A binder for this site on a PqqD family protein, from the unclassified Parcubacteria group, had to satisfy several kinds of chemistry at once. The target's strands and helices presented aromatic and aliphatic side chains to cover, mixed with charges and polar groups that are costly to bury without a partner.

The target sequence was: MKTKKAPSKKDDFLKRIPKATKEFLFKPNVYLRKGRGVESGVIVNLNTGRYYTINPTGEKIWLAINGKRTVYIIASMIAKHFSVPKDRVLQDVLSVMQTFEKAGLIRWQVKR

The starting minibinder, 65 residues long, was: PPSAEEREFRRSQGGPNFALSPSSDKPFVRAALQWALDFVRNNPVGDRARKVRILERLIREVDAQ

Its first helix lay against the target's helices, a long loop followed, and its second and third helices covered the target's strands. All structures and outcomes here were computed predictions, and none was tested by experiment. Each design was compared with the parent sequence, meaning the best one found up to that point.

The first swap, A19G, removed the methyl group from a loop alanine that grazed target Thr53 and Ile54. It was predicted to improve binding and was kept. Gly19 retained only a light touch on Thr53, and some first-helix contacts disappeared, including a salt bridge to target Arg88. The contacts did not explain the gain, though glycine may have let the loop adopt a more comfortable backbone shape.

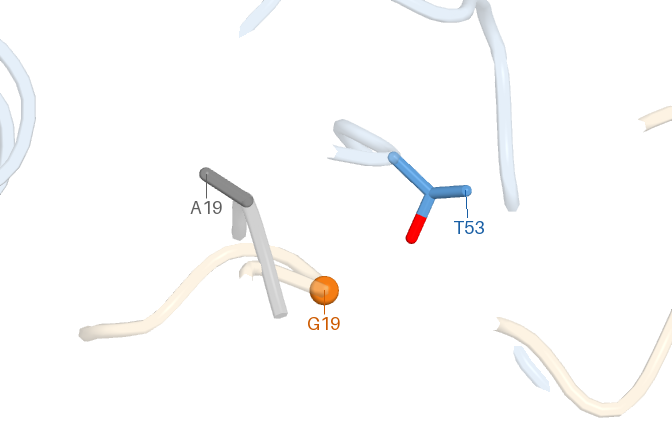
The A19G swap is shown beside target Thr53, with the old residue in gray, the new one in orange and the target in blue. Only one of the repeated predictions is pictured each time, with dashes for its possible hydrogen bonds; only those that persist from model to model count as bonds in the text.

The next design combined F9Y in the first helix with F18E in the loop. Binder Phe9 had rested against target Phe82, Val84 and Val89, and binder Phe18 against target Thr57 and Val96. The modelled interaction got stronger, and both swaps were carried forward. Tyr9 kept the hydrophobic contacts, reached Thr57 and hydrogen-bonded to target Asp92. Glu18 lay on a different patch, target Arg50 and Tyr52, forming a salt bridge with the arginine. Either new polar interaction could have contributed.

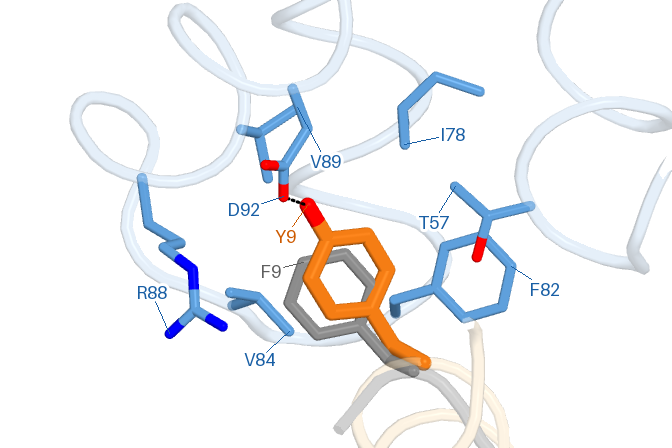
F9Y is shown among target Thr57, Phe82, Val84, Val89 and Asp92.

L20S and R50H were then made together. Binder Leu20 had brushed target Tyr51, while the binder's own Arg50, in the third helix, had hydrogen-bonded to the backbone of target Leu46. This design was predicted to bind far worse and was dropped. Ser20 still brushed Tyr51, but His50 only just reached Leu46. Histidine was probably too short to preserve the hydrogen bond, although the serine may have shared the blame.

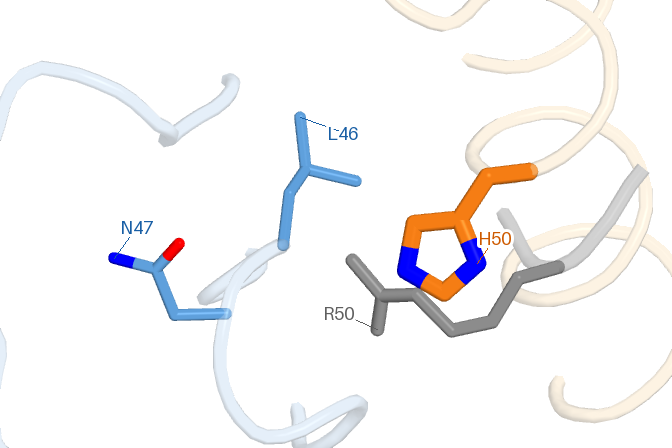
The binder's R50H swap is shown near target Leu46 and Asn47.

S21Y put an aromatic ring in place of a loop serine that had no consistent target contact in the parent sequence. The swap was expected to hurt and was not kept. Tyr21 merely grazed target Tyr51, while binder Glu8 and Val29 lost their packing against target Pro56 and Val42, respectively. The added bulk may have unsettled the fit for little return.

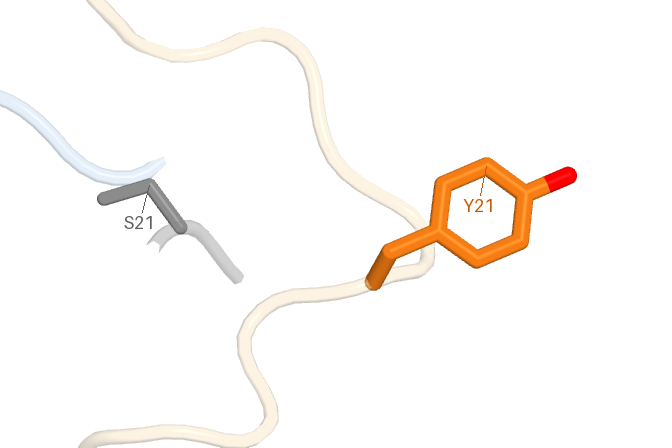
S21Y is shown with no target residue close enough to draw.

E18R reversed the charge of the loop glutamate that lay against target Tyr52 and paired with target Arg50. The modelled interaction got weaker, so glutamate stayed. The binder shifted, and Arg18 ended up loosely touching target Ser95, Val96 and Thr99. Losing the salt bridge, perhaps with repulsion between the two arginines, was a likely cause.

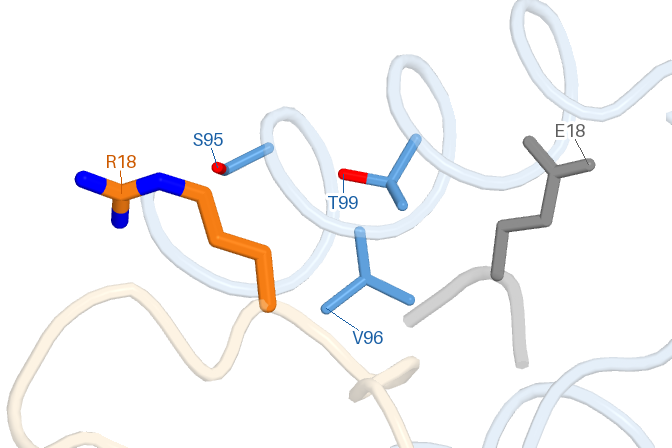
E18R is shown with target Ser95, Val96 and Thr99.

Another design paired E8Q with L55D. Binder Glu8, in the first helix, had touched target Pro56 and Phe82 and sat near the like charge of target Glu39. Binder Leu55, in the third helix, had covered target Val44. The pair was predicted to impair binding severely and was discarded. No reliable bound arrangement emerged, so new contacts could not be assigned. Placing a carboxylate against valine was a plausible penalty, but its effect could not be separated from that of E8Q.

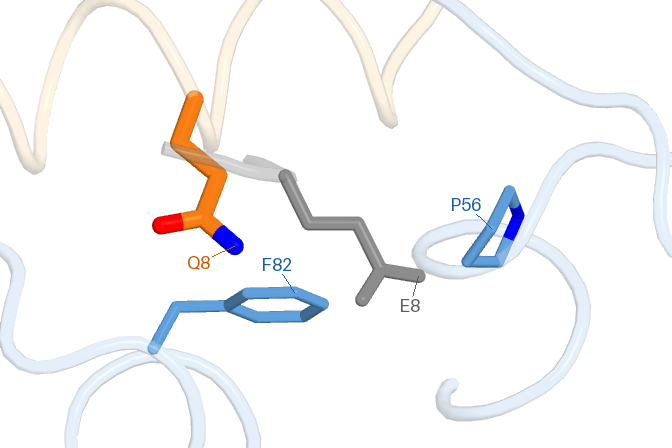
E8Q is shown with target Pro56 and Phe82.

E18W returned to the glutamate facing target Arg50 and Tyr52 and replaced it with a large, neutral ring system. The design was predicted to bind worse and was set aside. Trp18 lay against both residues but could form no salt bridge. Together with the arginine result, this suggested that negative charge mattered here beyond simply covering the surface.

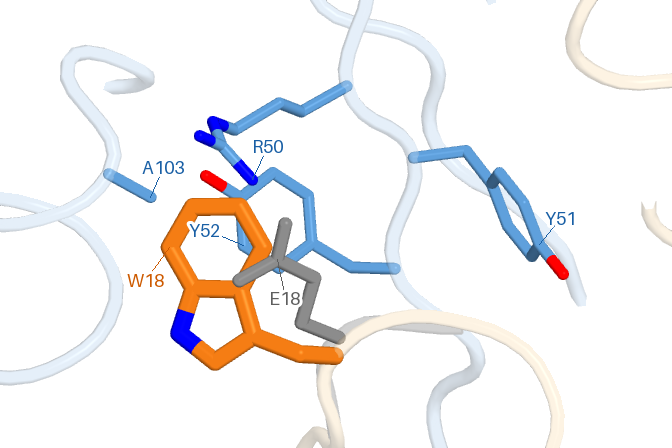
E18W is shown beside target Arg50, Tyr51, Tyr52 and Ala103.

N17Y changed a loop asparagine whose backbone hydrogen-bonded to target Thr53. Predicted binding was essentially unchanged, and the parent sequence stood. Tyr17 made the same bonds, presumably because main-chain contacts depended little on which of these side chains was attached.

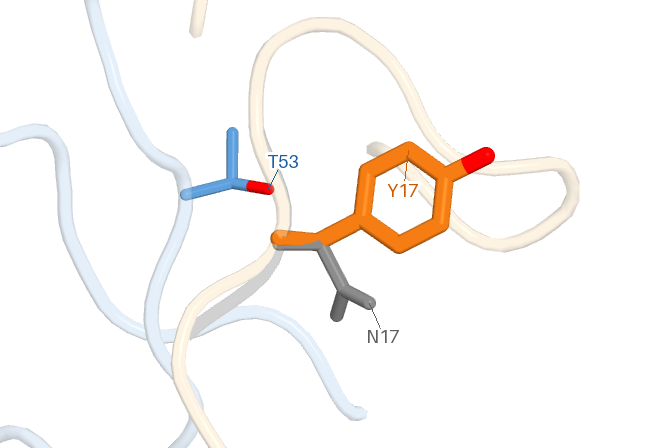
N17Y is shown next to target Thr53.

In the second helix, V40Y enlarged a valine that lightly touched target Leu25. The swap was expected neither to help nor to hurt and was left out. Tyr40 settled against Leu25, but neighboring binder Phe39 lost its contact with that leucine, and binder Leu33 lost target Tyr51. The design seemed to trade existing packing for new packing of similar worth.

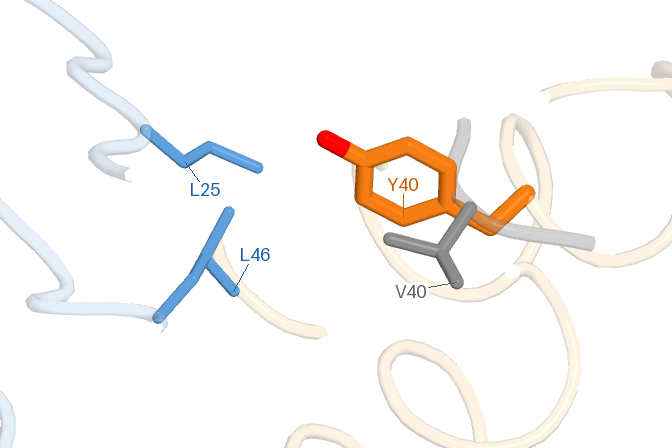
V40Y is shown with target Leu25 and Leu46.

I54M replaced a branched third-helix side chain that rested on target Gly49. This design was predicted to bind better and became the parent sequence. Met54 kept that contact and also reached target Leu46. Its longer, more flexible chain probably fitted the nonpolar surface more fully than isoleucine could.

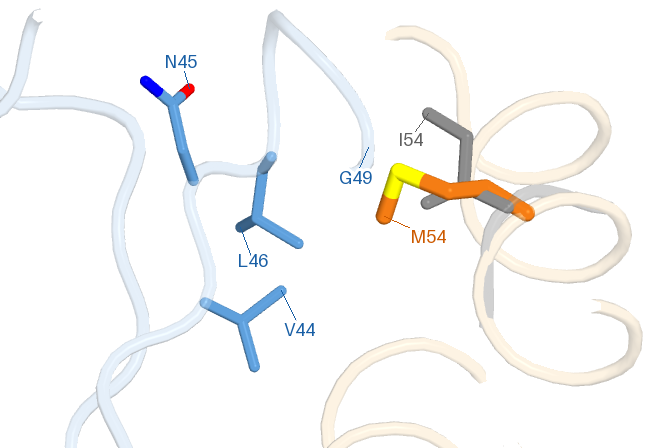
I54M is shown with target Val44, Asn45, Leu46 and Gly49.

S12T added a methyl group at the end of the first helix, where serine touched target Asn55 and Pro56 and hydrogen-bonded to Asn55 and Thr57. The modelled interaction held about level, and serine was retained. Thr12 still contacted Pro56 and bonded to both polar partners, suggesting that either small hydroxyl-bearing residue could serve.

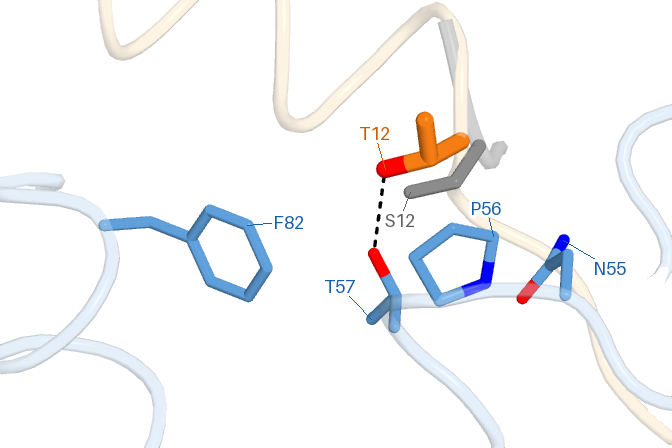
S12T is shown among target Asn55, Pro56, Thr57 and Phe82.

E8Q was next combined with V62K. In this parent sequence, binder Glu8 leaned on target Phe82, and binder Val62, in the third helix, skimmed target Tyr51. The modelled interaction became much weaker, and neither swap was kept. Gln8 only grazed target Thr57, whereas Lys62 packed against Tyr51 and hydrogen-bonded to it. Meanwhile, binder Gly14 and Asn17 lost backbone hydrogen bonds to target Asn55 and Thr53. Disturbance of the loop may have outweighed the local gain. Because E8Q was never tried alone, its role remained uncertain.

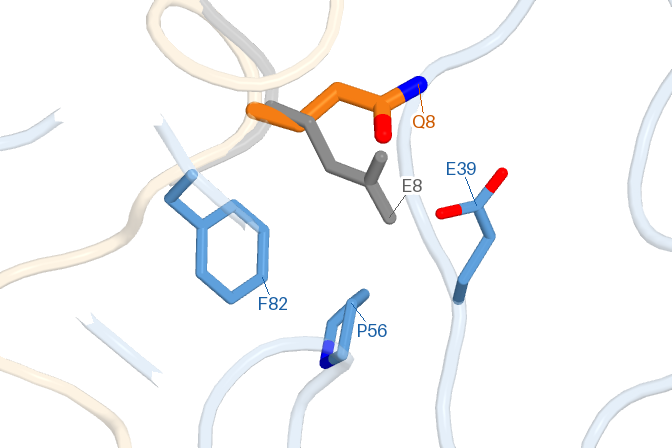
E8Q is shown with target Glu39, Pro56 and Phe82.

S23I put a hydrophobic side chain on a loop position that just reached target Val38. It made no appreciable difference to predicted binding and was not adopted. Ile23 touched Val38 as lightly as serine had, so the position was probably too peripheral to bury much surface.

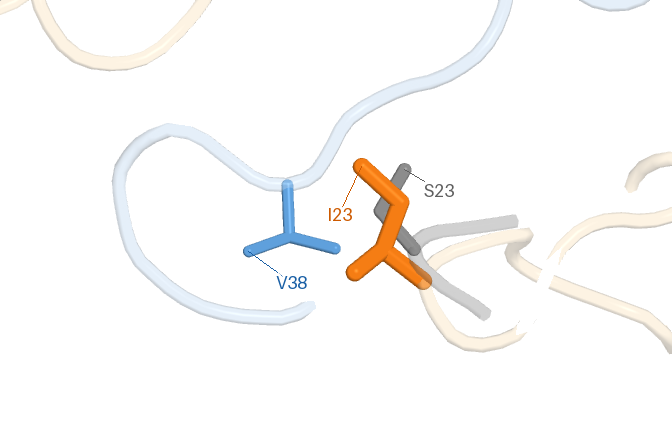
S23I is shown near target Val38.

E6Y replaced a first-helix glutamate lying against target Val84. The swap was predicted to impair binding, and glutamate remained. Tyr6 reached target Phe82 as well as Val84, but the binder shifted. Although new contacts formed elsewhere, binder Tyr9 lost target Val89 and binder Gln13 lost a backbone hydrogen bond to target Asn55. Accommodating the ring apparently cost more than it returned.

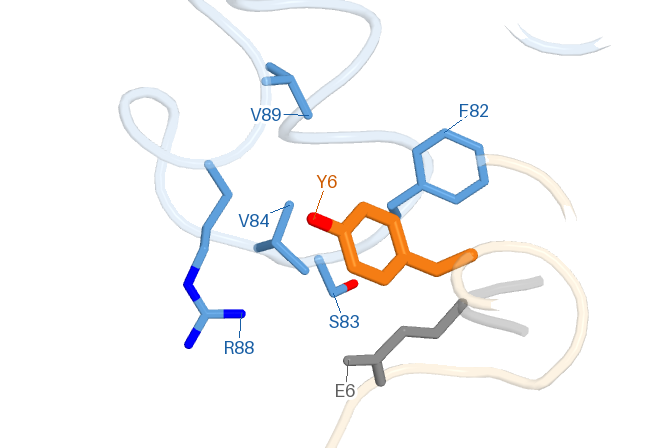
E6Y is shown with target Phe82, Ser83, Val84, Arg88 and Val89.

Two loop swaps, G19L and D25E, came together. By now, the backbone of binder Gly19 hydrogen-bonded to target Tyr51 and Thr53, and binder Asp25 touched target Leu32. The combination was expected to hurt greatly and was rejected. Leu19 lay on target Tyr52 without glycine's hydrogen bonds, binder Asn17 lost its bonds to Thr53, and Glu25 found no stable partner. A side chain at position 19 may have obstructed pairing with the target strand, consistent with glycine's earlier advantage over alanine, though D25E could also have contributed.

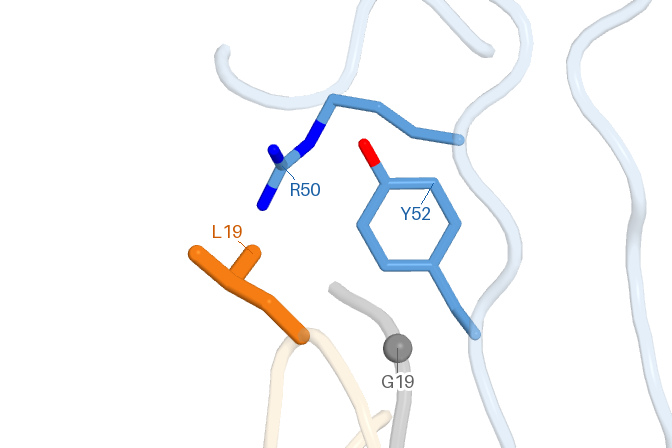
G19L is shown beside target Arg50 and Tyr52.

G15T gave a side chain to another loop glycine, which had lightly touched target Val96. The swap was expected to help and was kept. Thr15 packed against target Ser95, and the backbone of binder Ser12 gained hydrogen bonds to target Thr57 while losing one to target Asn55. Threonine may have filled a small gap and steadied this part of the loop.

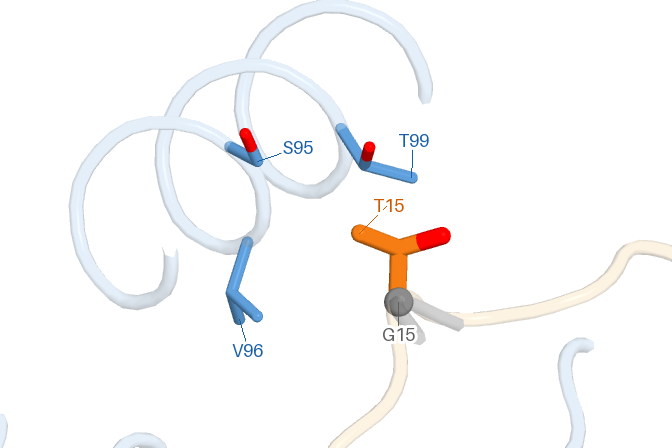
G15T is shown with target Ser95, Val96 and Thr99.

The best design overall carried F9Y, G15T, F18E, A19G and I54M. It was predicted to bind far better than the starting minibinder, with a confidently modelled interface.

Its sequence was: PPSAEEREYRRSQGTPNEGLSPSSDKPFVRAALQWALDFVRNNPVGDRARKVRMLERLIREVDAQ

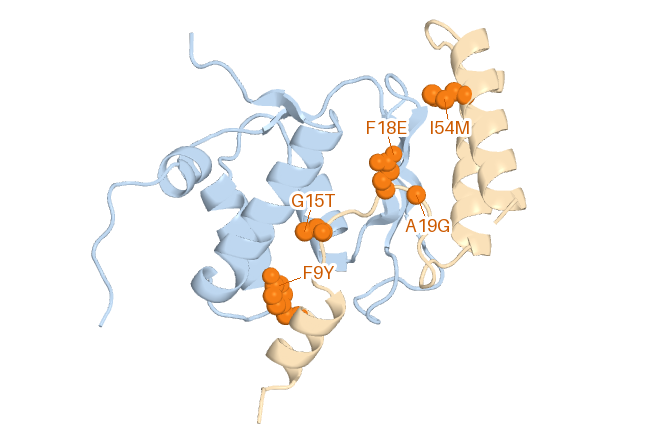
The whole final complex is shown with the target in pale blue, the binder in pale orange and the side chains that differ from the start as orange spheres.

Against this target's helices, the predictions favored tyrosine at binder position 9, with its ring on target Phe82, Val84 and Val89 and its hydroxyl available to target Asp92. Serine or threonine suited binder position 12. In the loop, the favored design set Thr15 against target Ser95 and Pro16 against a largely hydrophobic patch that included target Ile54, Val96 and Phe100. Along the target's strand, the predictions favored backbone hydrogen bonds from binder positions 17 and 19, with glycine at 19 and an acidic residue between them facing target Arg50.

Over the rest of the site, the favored binder placed aromatic Phe28, Trp35 and Phe39 along target Leu25 to Asn29, and aliphatic Val29, Leu33 and Leu58 around target Tyr51, although none of these binder positions was varied. Flexible, nonpolar Met54 covered target Leu46, whose backbone accepted a hydrogen bond from binder Arg50.

The predictions disfavored arginine or tryptophan at binder position 18 and tyrosine at 6 or 21. Less certainly, because the swaps came in pairs, they argued against bulk at 19, a shorter side chain at 50, charge at 55 or 62, and glutamine at 8. Overall, they favored modest changes that matched the local chemistry while leaving the loop's backbone paired with the target.